# Substitutions in a minibinder against a VOC domain-containing protein

The target is a VOC domain-containing protein.

Target sequence: MALSNVVLNAQNPQIRTIDHITIEVSDLDKSKLFYEKAFAPLGYRLSFGKEGVFWAFDVGNGCLFEIQSTGETPPLAHLHVAFRVKSKAQVDAFYRAALEAGAADHGAPGPRPDYAENYYACFVLDPDGYNIEAMINEASASSS

Starting binder sequence: GDKNYIVRVEEKDGNLYLYVKDEKDELRFRIIVSGFSKNGTEYEIEFEKESDREAFEELKPQLLDRLRIYARFYFRHYGQ

Computed backbone of the complex, before any changes:
Amino acid sequence: MALSNVVLNAQNPQIRTIDHITIEVSDLDKSKLFYEKAFAPLGYRLSFGKEGVFWAFDVGNGCLFEIQSTGETPPLAHLHVAFRVKSKAQVDAFYRAALEAGAADHGAPGPRPDYAENYYACFVLDPDGYNIEAMINEASASSS
Amino acid sequence: GDKNYIVRVEEKDGNLYLYVKDEKDELRFRIIVSGFSKNGTEYEIEFEKESDREAFEELKPQLLDRLRIYARFYFRHYGQ
Repeated sequence: MALSNVVLNAQNPQIRTIDHITIEVSDLDKSKLFYEKAFAPLGYRLSFGKEGVFWAFDVGNGCLFEIQSTGETPPLAHLHVAFRVKSKAQVDAFYRAALEAGAADHGAPGPRPDYAENYYACFVLDPDGYNIEAMINEASASSS
Repeated sequence: GDKNYIVRVEEKDGNLYLYVKDEKDELRFRIIVSGFSKNGTEYEIEFEKESDREAFEELKPQLLDRLRIYARFYFRHYGQ
């Protein structure tokens, strides 16, 4: 199992807007395998966990995306999380990897002009129906 | 001087281990996290050399922030 590394520098501490997210999943083993596969093209890696209890993924700069077991009660809440990625190619690769890992399609990679001029995104539903988005919105041409 | 340190987290025998290495991949110290409770995070530090204590003290706010988060995730069913 590959372990995540966090880089620390006393004179340049990282500042995170979202430090961590915890979501409940109905089948921890299934969700662990799903996220290991879906996150791979993004470079997000399993960081640590406890068998049967939770798994925490490093989704960049030490931000943790934790999945934890609901026990026997299925999750009932809606959830939408968007991951800003580094390229359209990563959006495409995340989508393919997520579908191959068993995600339901919720929006193929493509432009979303209704959101913003340069918005490019895909959407998938994870094993519990959580809406996971990968997106980038950057100007690729001068607008001035 | 200011340096980058690389922290790797490992679960071992019911504890979390944070290995803190320098840019040359040399271990400077490790933190053994054994618990989490309302009284805080339980940890011990093992330095490779006593001089590495200075590096720990420089990184301490960032290290304690990270290990408290990791400990809460890992030990929460023990620390209620």

All structures and binding effects described here are computed predictions, not experimental measurements.

## Asn4Met/Glu11Asp

Binder loop residue Asn4 rests against target Val7 and hydrogen-bonds to target Asn9, while Glu11, in the binder's first strand, grazes target Gly49. With Asn4Met/Glu11Asp, the target is predicted to be held more weakly. No reliable pose emerges, but losing the Asn4 hydrogen bond may contribute. The starting design remains the template, the best design so far, on which substitutions are made.

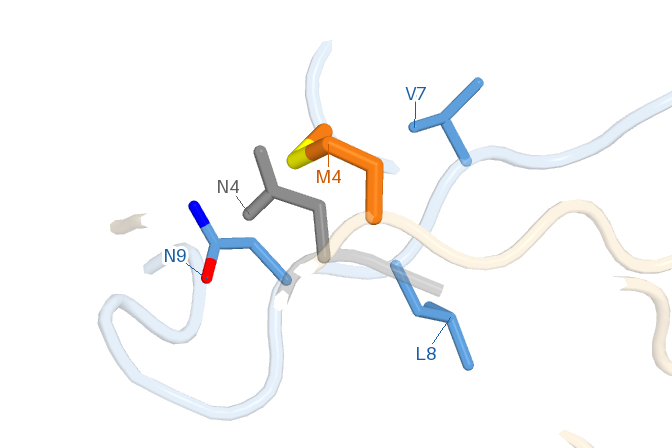
Asn4Met beside target Val7, Leu8 and Asn9, with the old side chain gray, the new one orange and target residues blue. Throughout, dashed lines are the polar contacts of just the one model drawn; some don't hold up in repeat predictions, and the text doesn't count them.

## Leu59Ser

Leu59, in the binder's helix, lies against target Leu8, Asn9 and Ala10. Following Leu59Ser, the modelled complex is less stable, so leucine stays. The new contacts are uncertain, but a small polar serine probably covers target Leu8 poorly.

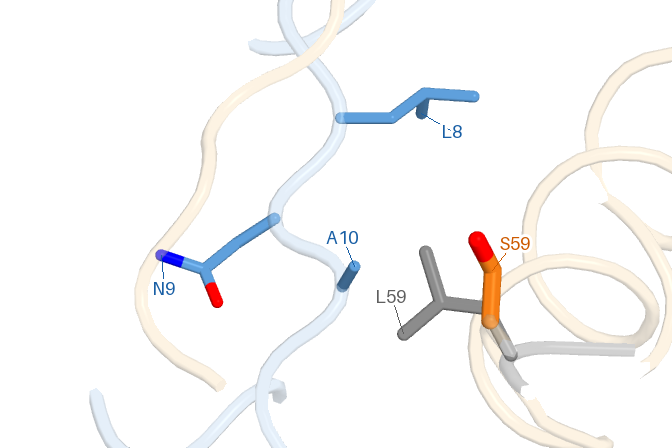
Leu59Ser with target Leu8, Asn9 and Ala10.

## Asp2Ala

Binder loop residue Asp2 only brushes target Asn9 and Gln11. Asp2Ala essentially leaves predicted binding as it was, and the template stands. The pose is unresolved, though the result suggests that the carboxylate contributes little.

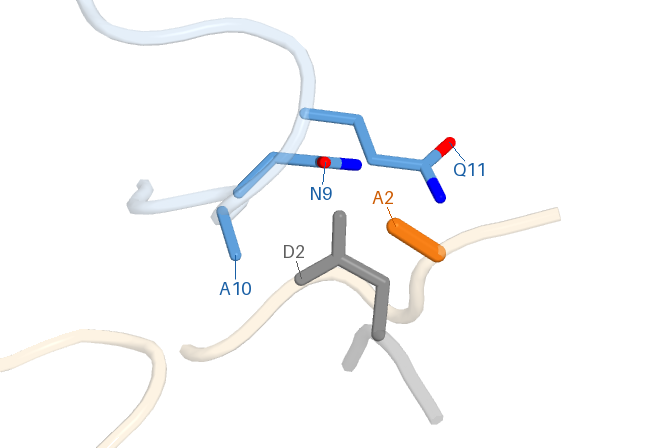
Asp2Ala with target Asn9, Ala10 and Gln11.

## Leu16Pro

Leu16, in the binder's second strand, makes marginal contact with target Phe48. Under Leu16Pro, computed affinity holds roughly steady, and the substitution is not kept. Proline usually disrupts strands, and no dependable pose explains its tolerance here.

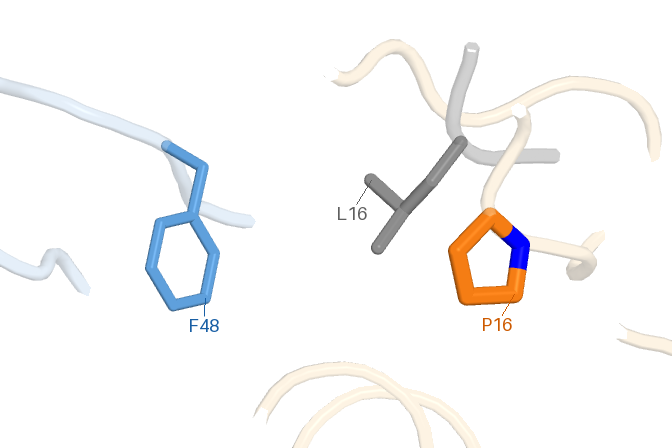
Leu16Pro near target Phe48.

## Asp2Phe/Arg8Leu/Gln62Met/His77Glu

Binder Gln62 contacts target Leu8 and Pro13 and hydrogen-bonds to the target's Asn9 backbone. Binder Arg8 meets target Leu3, while binder Asp2 is peripheral and His77 has no steady partner. Together, these substitutions hurt predicted binding and are dropped. Methionine cannot make glutamine's hydrogen bond, but the geometry is uncertain and no single cause is isolated.

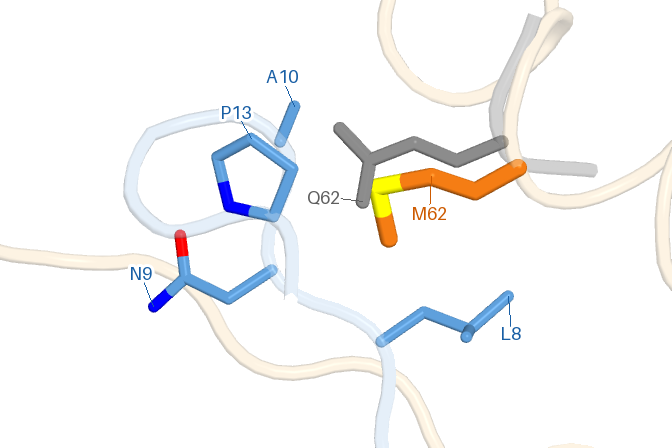
Gln62Met with target Leu8, Asn9, Ala10 and Pro13.

## Asp2Thr/Ile6Phe/Val9His/His77Glu

In the binder's first strand, Ile6 contacts target Asn5 and Val9 contacts target Phe48; binder Asp2 and His77 are scarcely engaged. Should this set be adopted, the target is expected to be held more weakly, so the template is unchanged. The design cannot be placed reliably, although polar histidine may suit target Phe48 less well than valine.

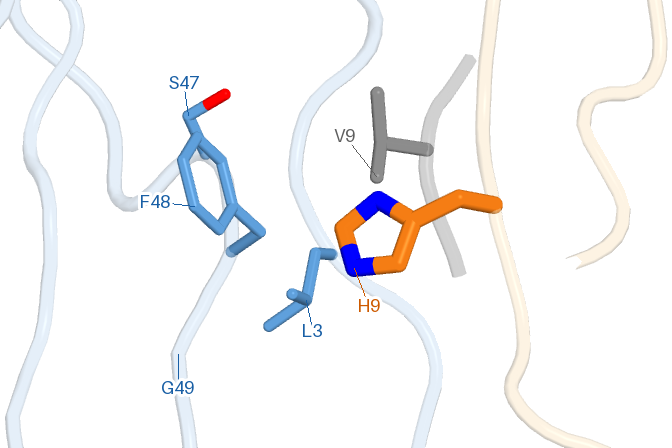
Val9His with target Leu3, Ser47, Phe48 and Gly49.

## Asp2Asn/Gln62Asp/Leu63Gln/Phe73Leu

Binder Asp2 lies at the interface edge, Gln62 and Leu63 cover target Leu8, and binder Phe73 contacts target His20, Phe48, Phe54, Leu64 and Glu66. Following these substitutions, the complex is predicted to be less stable, and the design is discarded. Poorer burial of target Leu8 is one possible cause, with no trustworthy pose to confirm it.

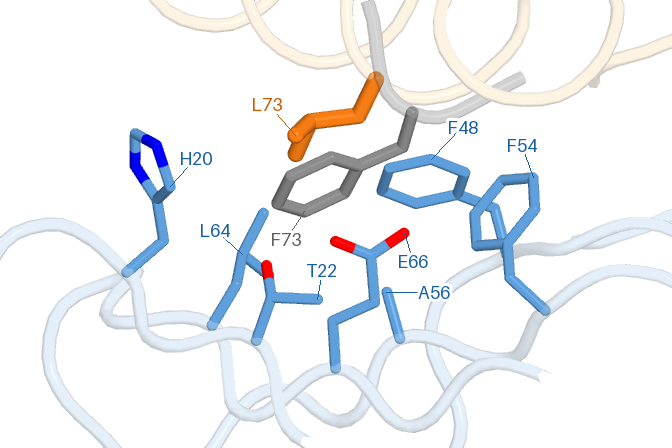
Phe73Leu among target His20, Phe48, Phe54, Leu64 and Glu66.

## Gln62Trp/Tyr78Asp

Binder Gln62 hydrogen-bonds to the target's Asn9 backbone, whereas binder Tyr78 has no persistent contact. The net effect of Gln62Trp/Tyr78Asp is to reduce predicted binding, and neither is retained. The arrangement is unresolved, but tryptophan may be too bulky beside target Leu8 and Pro13.

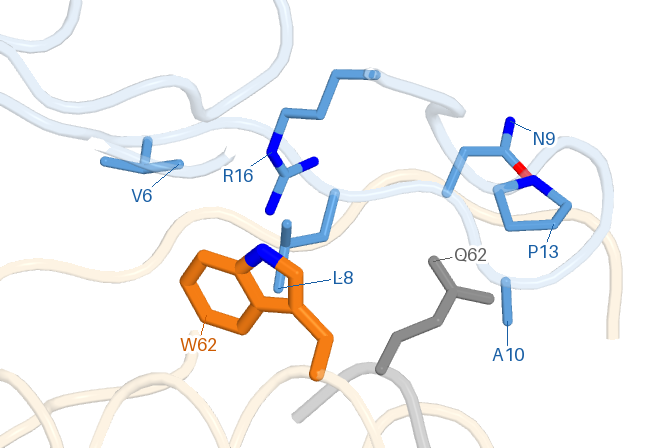
Gln62Trp with target Leu8, Asn9, Pro13 and Arg16.

## Arg72Ser

Binder helix residue Arg72 just reaches target His20. Under Arg72Ser, predicted affinity goes up, and this design becomes the template. Ser72 has no steady target contact; binder Phe73 gains target Ala56, and binder Tyr74 loses target Gly49. Removing the long cationic side chain may let the helix settle differently, though these contacts offer no clear explanation.

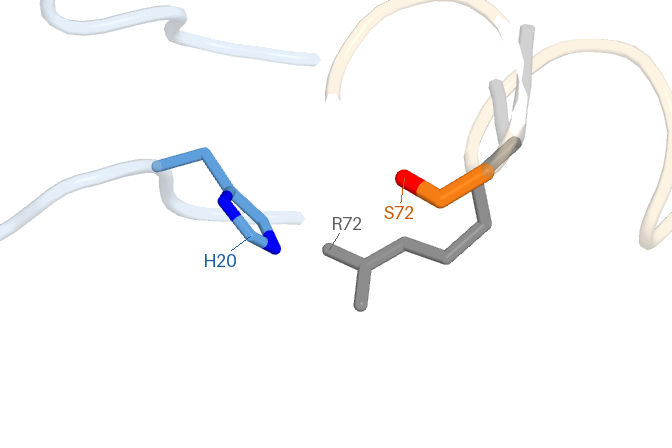
Arg72Ser near target His20.

## Tyr5Leu/Gln62Glu

Binder Tyr5 pairs backbone to backbone with target Leu8, and binder Gln62 bonds to the backbone of target Asn9. With Tyr5Leu/Gln62Glu, the target is expected to be held far more weakly, and the pair is rejected. No pose is reliable, but charged glutamate lacks glutamine's hydrogen-bond donor, and losing the tyrosine ring may also matter.

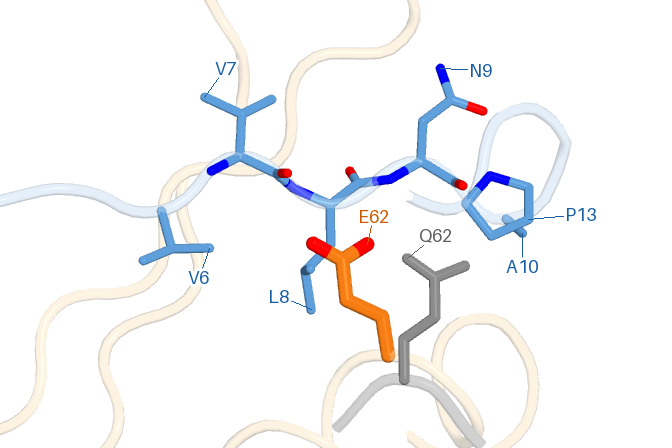
Gln62Glu laid onto the template's pose, with target Leu8, Asn9, Ala10 and Pro13.

## Phe73Val

Binder Phe73 sits among target His20, Phe48, Phe54, Ala56, Leu64 and Glu66. Following Phe73Val, the modelled complex is more stable, and valine joins the template. Val73 gives up target Ala56 and Leu64 but keeps the others. Binder Glu11 gains a salt bridge to target Lys50 and binder Leu16 settles against target Phe48, although binder Arg68 approaches the like-charged target Arg16. A smaller nonpolar residue plausibly allows closer seating.

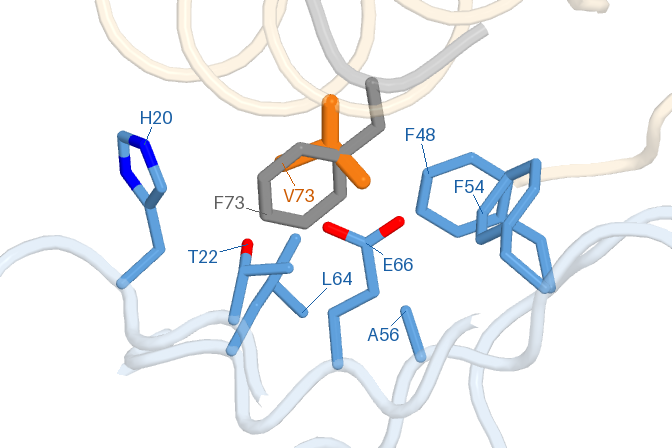
Phe73Val among target His20, Phe48, Phe54, Ala56, Leu64 and Glu66.

## Arg66Gln

Binder Arg66 touches target Gly62 and hydrogen-bonds to its backbone, close to the positive target Arg16. Arg66Gln leaves computed binding about as it was and is not adopted. Gln66 keeps those Gly62 interactions and hydrogen-bonds to target Arg16, but the salt bridge from binder Glu11 to target Lys50 disappears, perhaps offsetting the reduced repulsion.

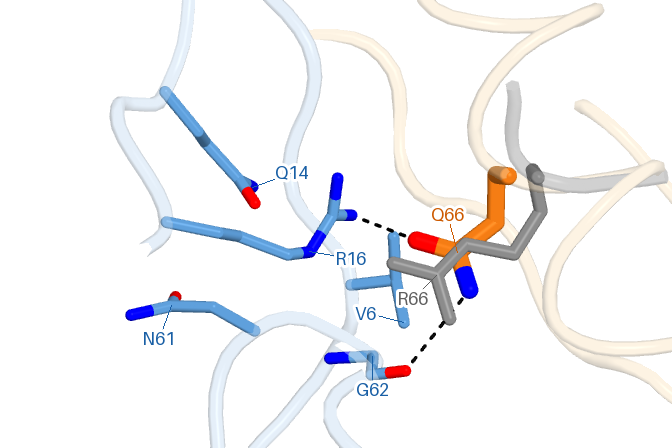
Arg66Gln with target Val6, Arg16 and Gly62.

## Val9Thr/Asp65Asn

Binder Val9 contacts target Phe48, and binder Asp65 forms a salt bridge with target Arg16 near target Asp19. Under Val9Thr/Asp65Asn, predicted affinity falls sharply, so the template stands. The new contacts are unknown; either a hydroxyl beside the aromatic ring or the lost charge pair could be responsible.

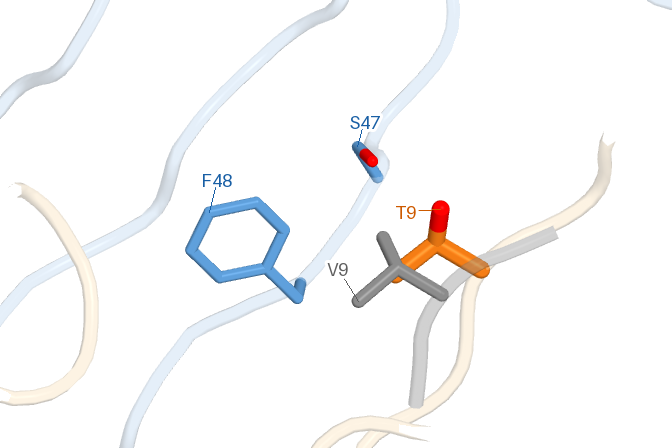
Val9Thr beside target Ser47 and Phe48.

## Asp2Asn/Ile69Leu

In the template, Asp2 hydrogen-bonds to target Asn9, and binder Ile69 contacts target Asp19 and Leu64. This pair of substitutions helps predicted binding and is carried forward. Asn2 rests on target Gln11, and Leu69 on target His20 and Leu64. Binder Tyr78 gains target Lys50, while binder Val73 loses target His20 and Glu66. Leucine may fit the helix and this surface better, but its share of the gain is not isolated.

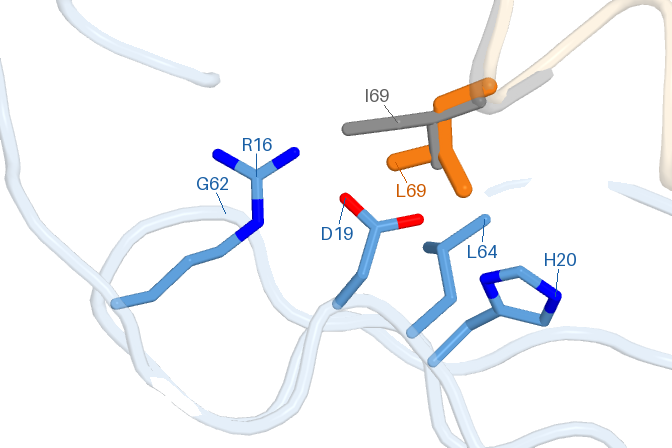
Ile69Leu with target Asp19, His20 and Leu64.

## Asn4Asp/Arg66Gln

Binder Asn4 engages target Val7 and Asn9, and binder Arg66 engages target Gly62. Should Asn4Asp/Arg66Gln be adopted, the target is predicted to be held about equally tightly, so the template is retained. Both residues keep these partners, and Gln66 again bonds to target Arg16. Lost salt bridges to target Lys50 and Arg16 may cancel any benefit.

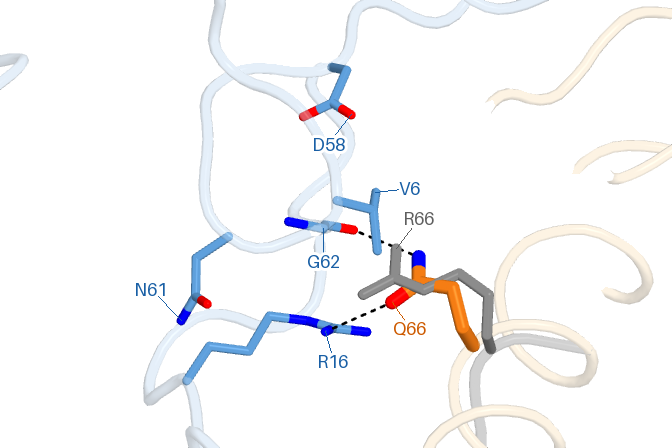
Arg66Gln with target Arg16, Asp58, Asn61 and Gly62.

## Arg8Val/Leu69Tyr

Binder Arg8 skims target Ser4 and Asn5, while binder Leu69 lies against target His20 and Leu64. Following Arg8Val/Leu69Tyr, the computed complex is much less stable, and both are dropped. Tyrosine may overfill the space that leucine occupies, although the pose is undetermined and Arg8Val could contribute.

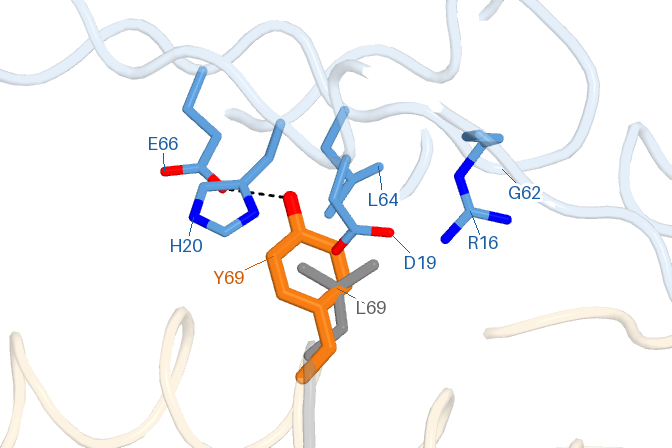
Leu69Tyr with target Asp19, His20, Leu64 and Glu66.

## Asn4Asp/Ile6Leu/Ser72Glu/Arg76Lys

Binder Asn4 contacts target Val7 and Asn9, binder Ile6 meets target Asn5, and binder Ser72 lacks a steady partner. Binder Arg76 hydrogen-bonds to target Thr22 and forms a salt bridge with target Glu66. The combined effect is to boost predicted binding, giving a new template. Asp4, Leu6 and Lys76 preserve these interactions, and Glu72 grazes target His20. Binder Val73 regains target His20 and Glu66, while binder Tyr78 leaves target Lys50. Better helix seating is plausible, but no single substitution can be credited.

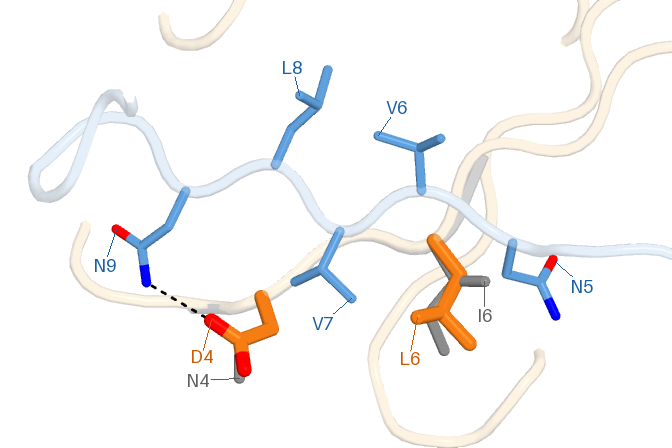
Asn4Asp and Ile6Leu along target Asn5 to Asn9.

## Val7Met/Arg8Pro/Val73Ser/His77Arg

Binder Val7 pairs with the backbone of target Val6 and touches target Leu8, beside the lightly engaged binder Arg8. Binder Val73 contacts target His20, Phe48, Phe54 and Glu66; binder His77 contacts target Val53, Phe54, Glu66 and Gln68. Under these substitutions, predicted affinity drops steeply, and the template stays.

Met7 loses the backbone bond, possibly because the adjacent proline distorts the strand. Ser73 loses target His20 and Phe54, and Arg77 loses target Val53. Their hydrogen bond and salt bridge to target Glu66 apparently do not compensate.

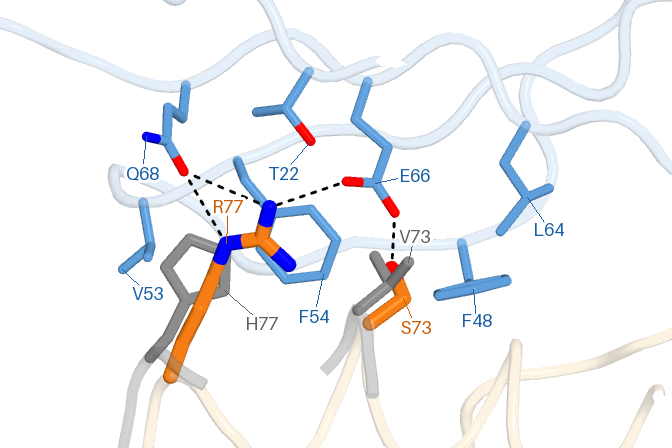
His77Arg and Val73Ser with target Phe48, Val53, Phe54, Glu66 and Gln68.

## Final design and target preferences

The best design carries Asp2Asn/Asn4Asp/Ile6Leu/Ile69Leu/Arg72Glu/Phe73Val/Arg76Lys. It has a confidently modelled interface and is predicted to bind far better than the starting design.

Final sequence: GNKDYLVRVEEKDGNLYLYVKDEKDELRFRIIVSGFSKNGTEYEIEFEKESDREAFEELKPQLLDRLRLYAEVYFKHYGQ

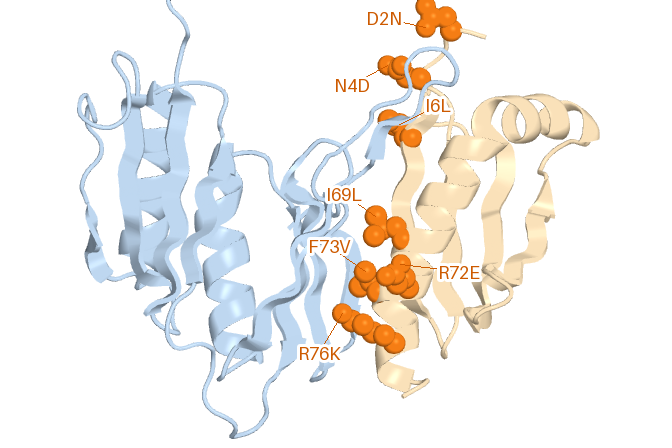
The final complex, with the target pale blue, the binder pale orange and side chains that differ from the start as orange spheres.

The predictions favor a binder strand whose positions 5 and 7 pair with the backbone of target Leu8 and Val6. Binder Val7, Leu59 and Leu63 supply nonpolar cover for target Leu8, and binder Gln62 offers an amide to the target's Asn9 backbone.

Around target Phe48, Phe54 and Leu64, they favor modest aliphatic side chains at binder positions 9, 69 and 73, alongside binder Tyr70 and Tyr74. Polar partners border this patch: binder Glu11 for target Lys50, binder Asp65 for target Arg16, and binder Lys76 and His77 for target Glu66. Binder position 66 accepts arginine or glutamine.

The predictions disfavor serine at binder position 59, arginine at 72, and phenylalanine relative to valine at 73. On evidence from combined substitutions only, they also argue against replacing binder Gln62 or Asp65, polar residues at 9 or 73, a bulky ring at 69, and proline in the pairing strand.